# Mutating an antibody Fv against TBC1D23

The target was a stretch of chicken TBC1 domain family member 23 (TBC1D23). The antibody's site on it consisted of a largely polar loop and the neighbouring helices.

Target sequence: QLPADLRAKVWKIALNVVGKGDSLASWDGCLDLPEQSIIHKDCQELIDRLSVPEDEKSVLLLDIESVITFYCKSRNVKYSSCLGWIHLLRPLVHLRLPRSDLYNCFYAIMNKYIPRDCFLKGRPFHLFRLLLQYHEPELCSFLDTKKMTPDSYALNWLGSLFSYYCSTEVTQAIWDGYLQQA

Starting Fv: VH: EVQLVQSGAEVKKPGESLKISCKGSGYSFTSYWIGWVRQMPGKGLEWMGIIYPGDSDTRYSPSFQGQVTISADKSITTAYLQWSSLKASDTAMYYCARLDWGDYGWFDPWGQGTLVTVSS VL: DIVMTQTPLSSPVTLGQPASISCRSSQSLVHSDGNTYLSWLQQRPGQPPRLLIYKISNRFSGVPDRFSGSGAGTDFTLKISRVEAEDVGVYYCMQATHFPLTFGGGTKVEIK

Every structure here, and every gain, loss or lack of change, was estimated by computation rather than measured. Numbering runs sequentially along each chain, with H: and L: marking the binder's heavy and light chains; target residues have no prefix.

## Variant 1: H:Trp101 to Tyr, L:Asp33 to Glu, L:His98 to Arg

The starting Fv, the first working design, received tyrosine in place of H:Trp101, glutamate in place of L:Asp33 and arginine in place of L:His98. The CDR-H3 tryptophan had rested against Ala25, the CDR-L3 histidine had grazed it, and the CDR-L1 aspartate had no lasting partner.

Predicted binding stayed about level, and the mutations were dropped. H:Tyr101 lay against Gly21 and Asp22, while the light-chain mutations added no contacts.

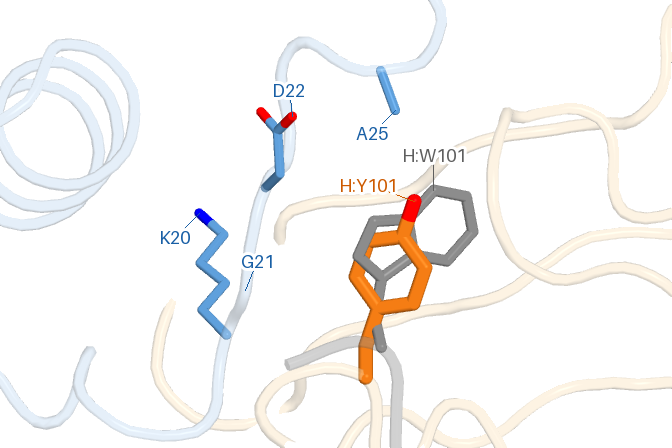
Tyrosine in place of H:Trp101 near Lys20, Gly21, Asp22 and Ala25, with the old side chain gray, the new one orange and target residues blue. Only one of the repeated predictions is pictured each time, with dashes for its possible hydrogen bonds; the text follows the consensus of the predictions, so the two can differ.

## Variant 2: H:Tyr52 to Glu, L:Phe99 to Asp

Glutamate went in place of H:Tyr52 and aspartate in place of L:Phe99. The CDR-H2 tyrosine had hydrogen-bonded to the Asn16 backbone and leaned on Lys20; the CDR-L3 phenylalanine had touched Ser26.

This variant was expected to be a far weaker binder and was discarded. It could not be placed reliably, so lost aromatic packing was only a possible explanation.

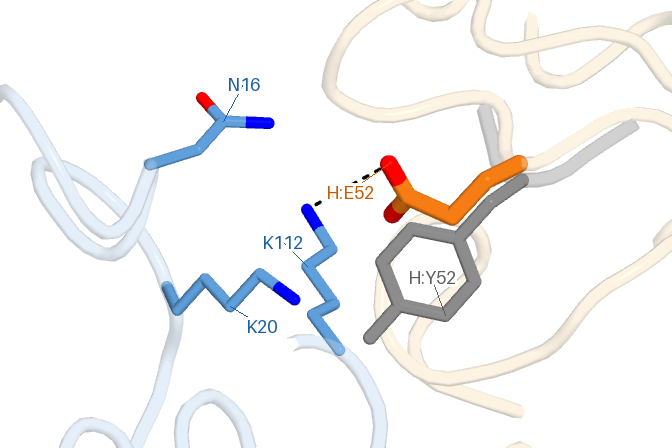
Glutamate in place of H:Tyr52, with Asn16, Lys20 and Lys112, the old binder overlaid on the new pose.

## Variant 3: H:Trp101 to His, L:Phe99 to Glu

Histidine in place of H:Trp101 and glutamate in place of L:Phe99 changed the residues touching Ala25 and Ser26, respectively.

A weaker binder was expected, so neither was kept. H:His101 hydrogen-bonded to the Val18 and Gly19 backbones, and L:Glu99 to Ser26, but H:Arg59 lost its own Ser26 bond. Perhaps the new bonds did not repay the cost of stripping water from polar groups.

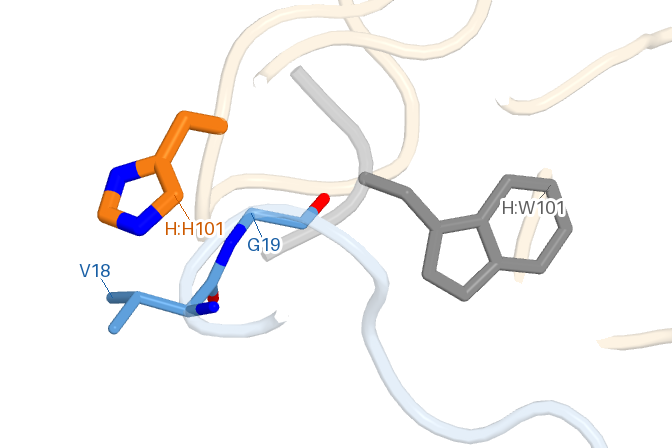
Histidine in place of H:Trp101, beside Val18 and Gly19.

## Variant 4: H:Ile50 to Met, H:Trp101 to Tyr

Methionine in place of H:Ile50, a CDR-H2 residue without steady target contact, accompanied tyrosine in place of H:Trp101, the neighbour of Ala25.

The result was expected to be a stronger binder and became the working design. H:Tyr101 lay along Lys20, Gly21 and Asp22, while H:Met50 found no partner. Since the tyrosine had brought no gain in variant 1's combination, methionine may have helped indirectly, though it was never tested alone.

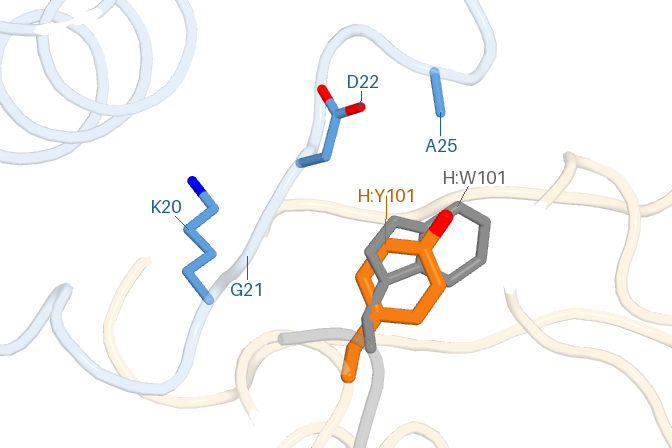
Tyrosine in place of H:Trp101, with Lys20, Gly21, Asp22 and Ala25.

## Variant 5: H:Thr30 to Ser, H:Asp55 to Phe, H:Asp57 to Tyr, L:His31 to Asn

This variant put serine in place of H:Thr30, phenylalanine in place of H:Asp55, tyrosine in place of H:Asp57 and asparagine in place of L:His31. Both CDR-H2 aspartates had formed salt bridges with Lys20 and touched Tyr107. The CDR-H1 threonine had hydrogen-bonded to Asn16, and the CDR-L1 histidine to Asp22.

Predicted binding fell sharply, and the set was rejected. No dependable pose emerged, but removing both charges around Lys20 was a plausible cause.

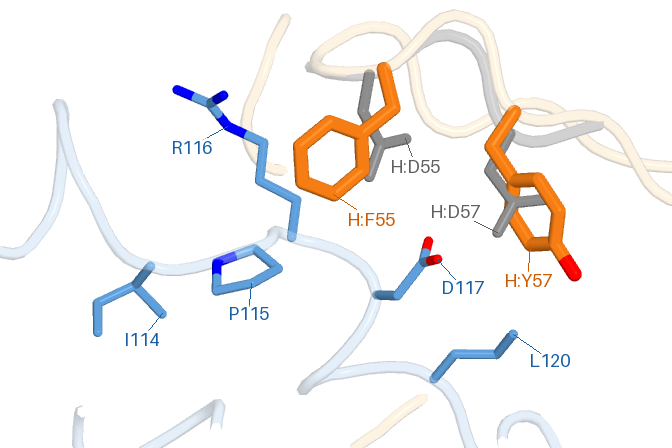
Phenylalanine in place of H:Asp55 and tyrosine in place of H:Asp57, with Ile114 through Asp117 and Leu120, the old binder overlaid on the new pose.

## Variant 6: H:Ser31 to Gln, H:Tyr52 to Gln, H:Asp57 to Met, L:His31 to Tyr

Glutamine went in place of both H:Ser31 and H:Tyr52, methionine in place of H:Asp57 and tyrosine in place of L:His31. The first two had hydrogen-bonded to Asn16, the aspartate had paired with Lys20, and the histidine had bonded to Asp22.

Expected to be a much weaker binder, this variant was also dropped. Its placement was uncertain, and the loss could not be assigned to any one mutation.

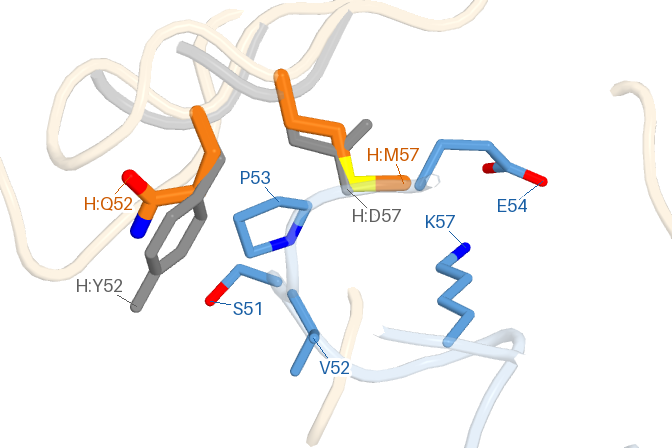
Methionine in place of H:Asp57 and glutamine in place of H:Tyr52, with target Ser51 through Glu54 and Lys57, the old binder overlaid on the new pose.

## Variant 7: H:Gly54 to Asp, H:Ser56 to Glu, L:Ser32 to Arg, L:Asp33 to Glu, L:His98 to Arg

CDR-H2 received aspartate in place of H:Gly54, which had grazed Asn16 and Asn111, and glutamate in place of H:Ser56, which had brushed Tyr107. Arginine went in place of L:Ser32 and L:His98, and glutamate in place of L:Asp33; none of these three had a steady contact.

A stronger binder was expected, and all five entered the working design. H:Asp54 touched Asn16 and formed a salt bridge with Lys112. L:Arg32 paired with Asp63, although close to the like-charged Arg99, and L:Glu33 hydrogen-bonded to Ser100. H:Glu56 and L:Arg98 made only glancing contacts. The new charge pairs probably helped, but none was isolated.

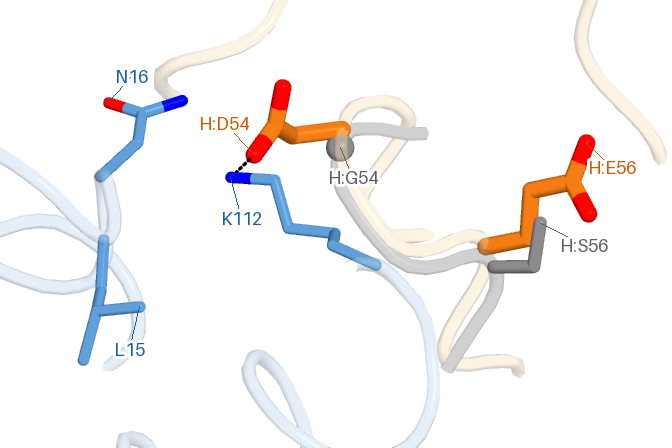
Aspartate in place of H:Gly54 and glutamate in place of H:Ser56, with Leu15, Asn16 and Lys112.

## Variant 8: H:Asp57 to Tyr, H:Gly102 to Tyr

Tyrosine was put in place of both H:Asp57, a Lys20 partner, and H:Gly102 in CDR-H3, whose backbone had hydrogen-bonded to that of Gly19.

The pair was expected to make a far weaker binder and was abandoned. With no trustworthy pose, a lost salt bridge and crowding at the former glycine both remained possible causes.

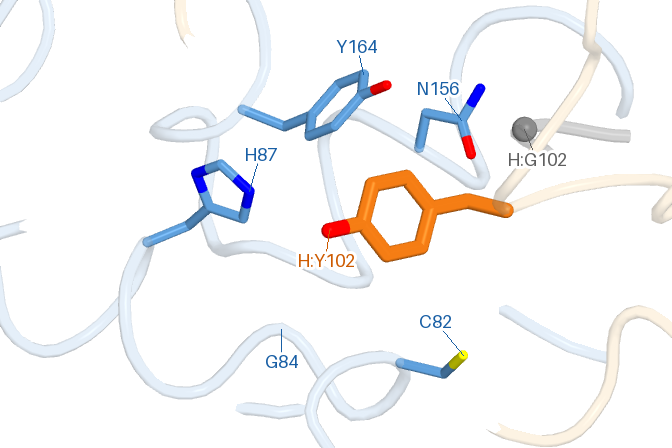
Tyrosine in place of H:Gly102, with Cys82, Gly84, His87, Asn156 and Tyr164, the old binder overlaid on the new pose.

## Variant 9: H:Asp103 to Glu, L:Arg32 to Tyr, L:Arg98 to His

Next came glutamate in place of H:Asp103, tyrosine in place of L:Arg32 and histidine in place of L:Arg98. The CDR-H3 aspartate had no regular partner, L:Arg32 had paired with Asp63, and L:Arg98 had skimmed Ala25.

Expected binding was essentially unchanged, so the working design stood. L:Tyr32 touched Asp22 and hydrogen-bonded to Ser100, perhaps offsetting the lost salt bridge and the bonds lost by H:Gly102 and L:Glu33.

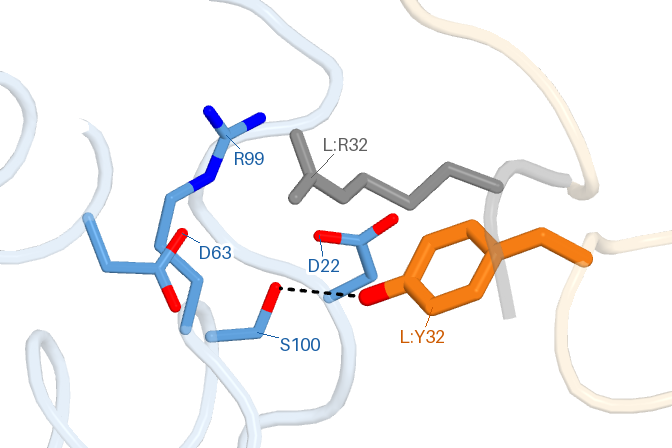
Tyrosine in place of L:Arg32, with Asp22, Asp63, Arg99 and Ser100.

## Variant 10: H:Asp103 to Glu, L:Arg32 to Glu

Glutamate went in place of both the unengaged H:Asp103 and L:Arg32, which had sat near Asp63 and Arg99.

This was expected to be a slightly stronger binder and became the working design. Neither glutamate held a target contact, but H:Glu56 gained a salt bridge with Arg116 and H:Tyr52 regained Gly19, while L:Glu33 lost Ser100. The benefit may have been indirect; relief of repulsion from Arg99 was an incomplete explanation, since variant 9 had also removed L:Arg32.

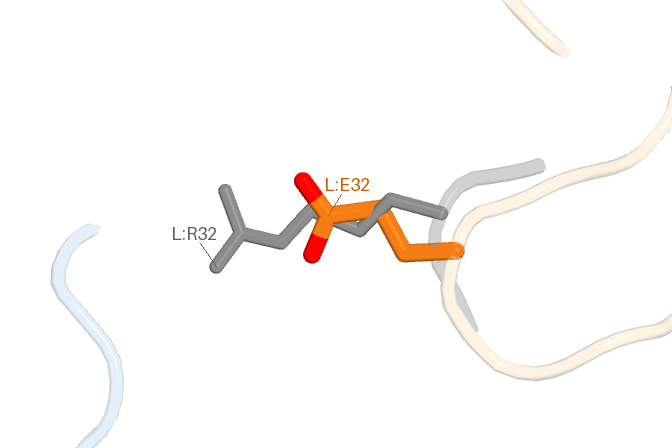
Glutamate in place of L:Arg32, the old binder overlaid on the new pose, with no target residue near enough to draw.

## Variant 11: H:Thr30 to Asn, L:Glu32 to Trp, L:Arg98 to His

The mutations were asparagine in place of H:Thr30, tryptophan in place of L:Glu32 and histidine in place of L:Arg98. Only the threonine had a steady contact, from its backbone to Asn16.

An equivalent binder was expected, and nothing was carried forward. H:Asn30 kept the backbone bond and L:Trp32 hydrogen-bonded to Asp22, while H:Tyr101 lost touch with Asp22, possibly an even trade.

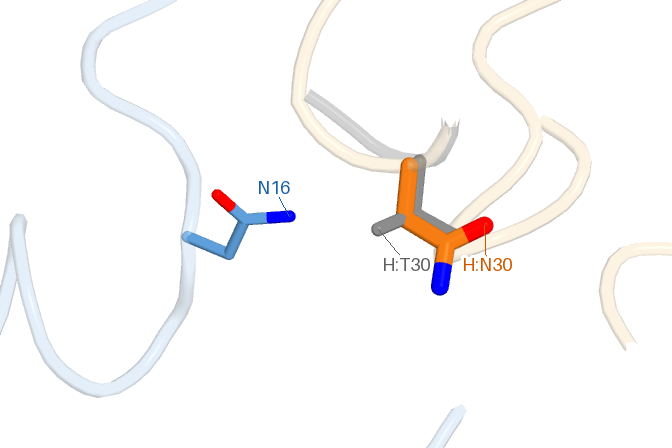
Asparagine in place of H:Thr30, beside Asn16.

## Variant 12: H:Thr30 to Asp

Aspartate in place of H:Thr30, whose backbone had bonded to Asn16, was the only mutation.

Predicted binding hardly moved, and threonine stayed. The bond survived, presumably because it needed no particular side chain. H:Glu56 lost its Arg116 bridge and H:Tyr101 its Gly21 and Asp22 contacts, without evident cost.

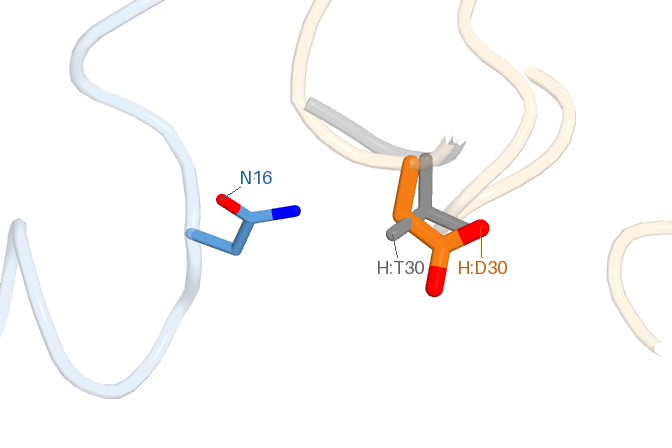
Aspartate in place of H:Thr30, beside Asn16.

## Variant 13: L:Glu32 to Trp

Tryptophan in place of L:Glu32, which had lacked a steady partner, was tried alone.

The variant was expected to bind about as well and was not adopted. L:Trp32 hydrogen-bonded to Asp22 and H:Arg59 gained a bond to Ser23, but L:Phe99 lost Ala25, suggesting a rearrangement with no net benefit.

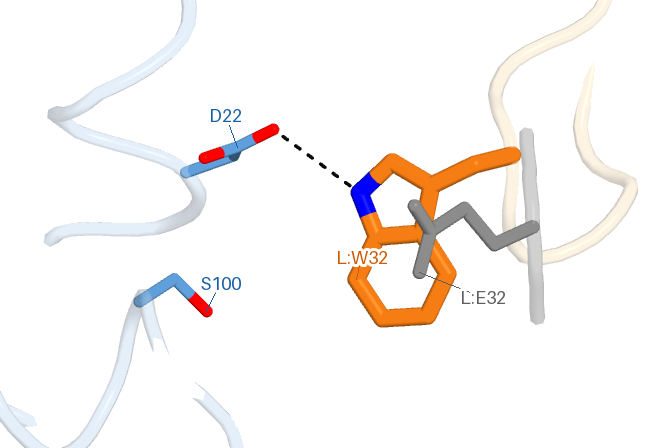
Tryptophan in place of L:Glu32, with Asp22 and Ser100.

## Variant 14: H:Thr30 to Asp, L:Glu32 to Trp

Aspartate in place of H:Thr30, the Asn16 partner, was combined with tryptophan in place of the unengaged L:Glu32.

Neither a stronger nor a weaker binder was expected, leaving the working design intact. The Asn16 backbone bond persisted, L:Trp32 bonded to Asp22, and the Arg116 bridge again seemed dispensable.

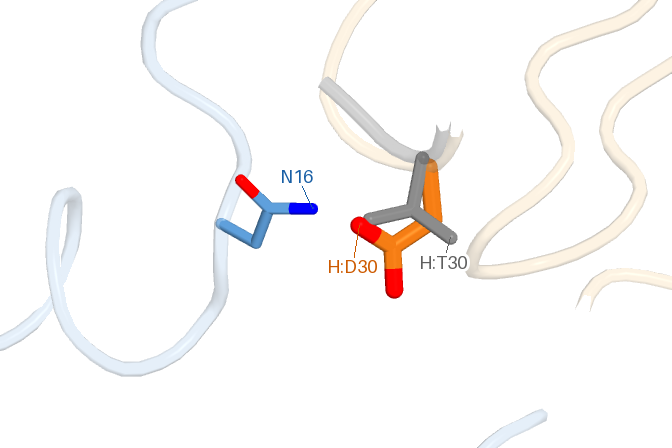
Aspartate in place of H:Thr30, shown with Asn16.

## The final design and what the target wants

Variant 10, which included the mutations from variants 4 and 7, was the best overall. It was expected to be a far stronger binder than the start, with moderate confidence in its modelled interface.

Final Fv: VH: EVQLVQSGAEVKKPGESLKISCKGSGYSFTSYWIGWVRQMPGKGLEWMGMIYPDDEDTRYSPSFQGQVTISADKSITTAYLQWSSLKASDTAMYYCARLDYGEYGWFDPWGQGTLVTVSS VL: DIVMTQTPLSSPVTLGQPASISCRSSQSLVHEEGNTYLSWLQQRPGQPPRLLIYKISNRFSGVPDRFSGSGAGTDFTLKISRVEAEDVGVYYCMQATRFPLTFGGGTKVEIK

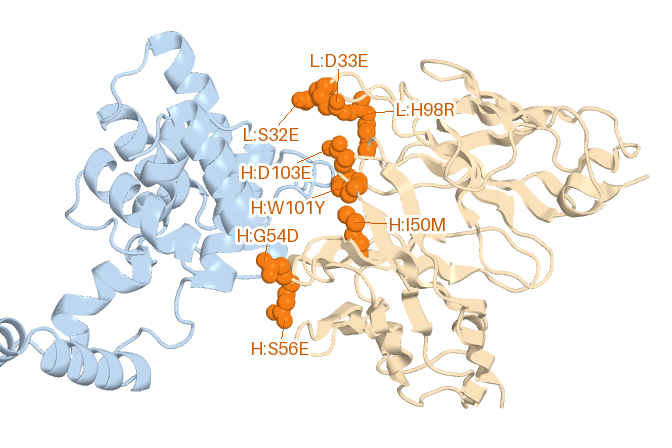
The final complex, with the target pale blue, the binder pale orange and side chains that differ from the start as orange spheres.

The predictions favored an acidic CDR-H2 facing the target's basic residues: H:Asp55 and H:Asp57 at Lys20, H:Asp54 at Lys112 and, less critically, H:Glu56 at Arg116. Aromatic side chains covered the target loop, with H:Trp33 and H:Tyr52 against Lys20, H:Tyr101 (adopted alongside H:Met50) against Gly21 and Asp22, and L:Phe99 against Ala25 and Ser26. H:Ser31 and H:Arg59 added hydrogen bonds to Asn16 and the Ser23 backbone, whereas positions H:30 and L:32 tolerated varied side chains.

The predictions disfavored every variant that replaced H:Tyr52 or H:Asp57, or made L:Phe99 acidic, as well as those with bulky rings at H:55 or H:102. Those mutations always came with others, so their individual costs remained unresolved.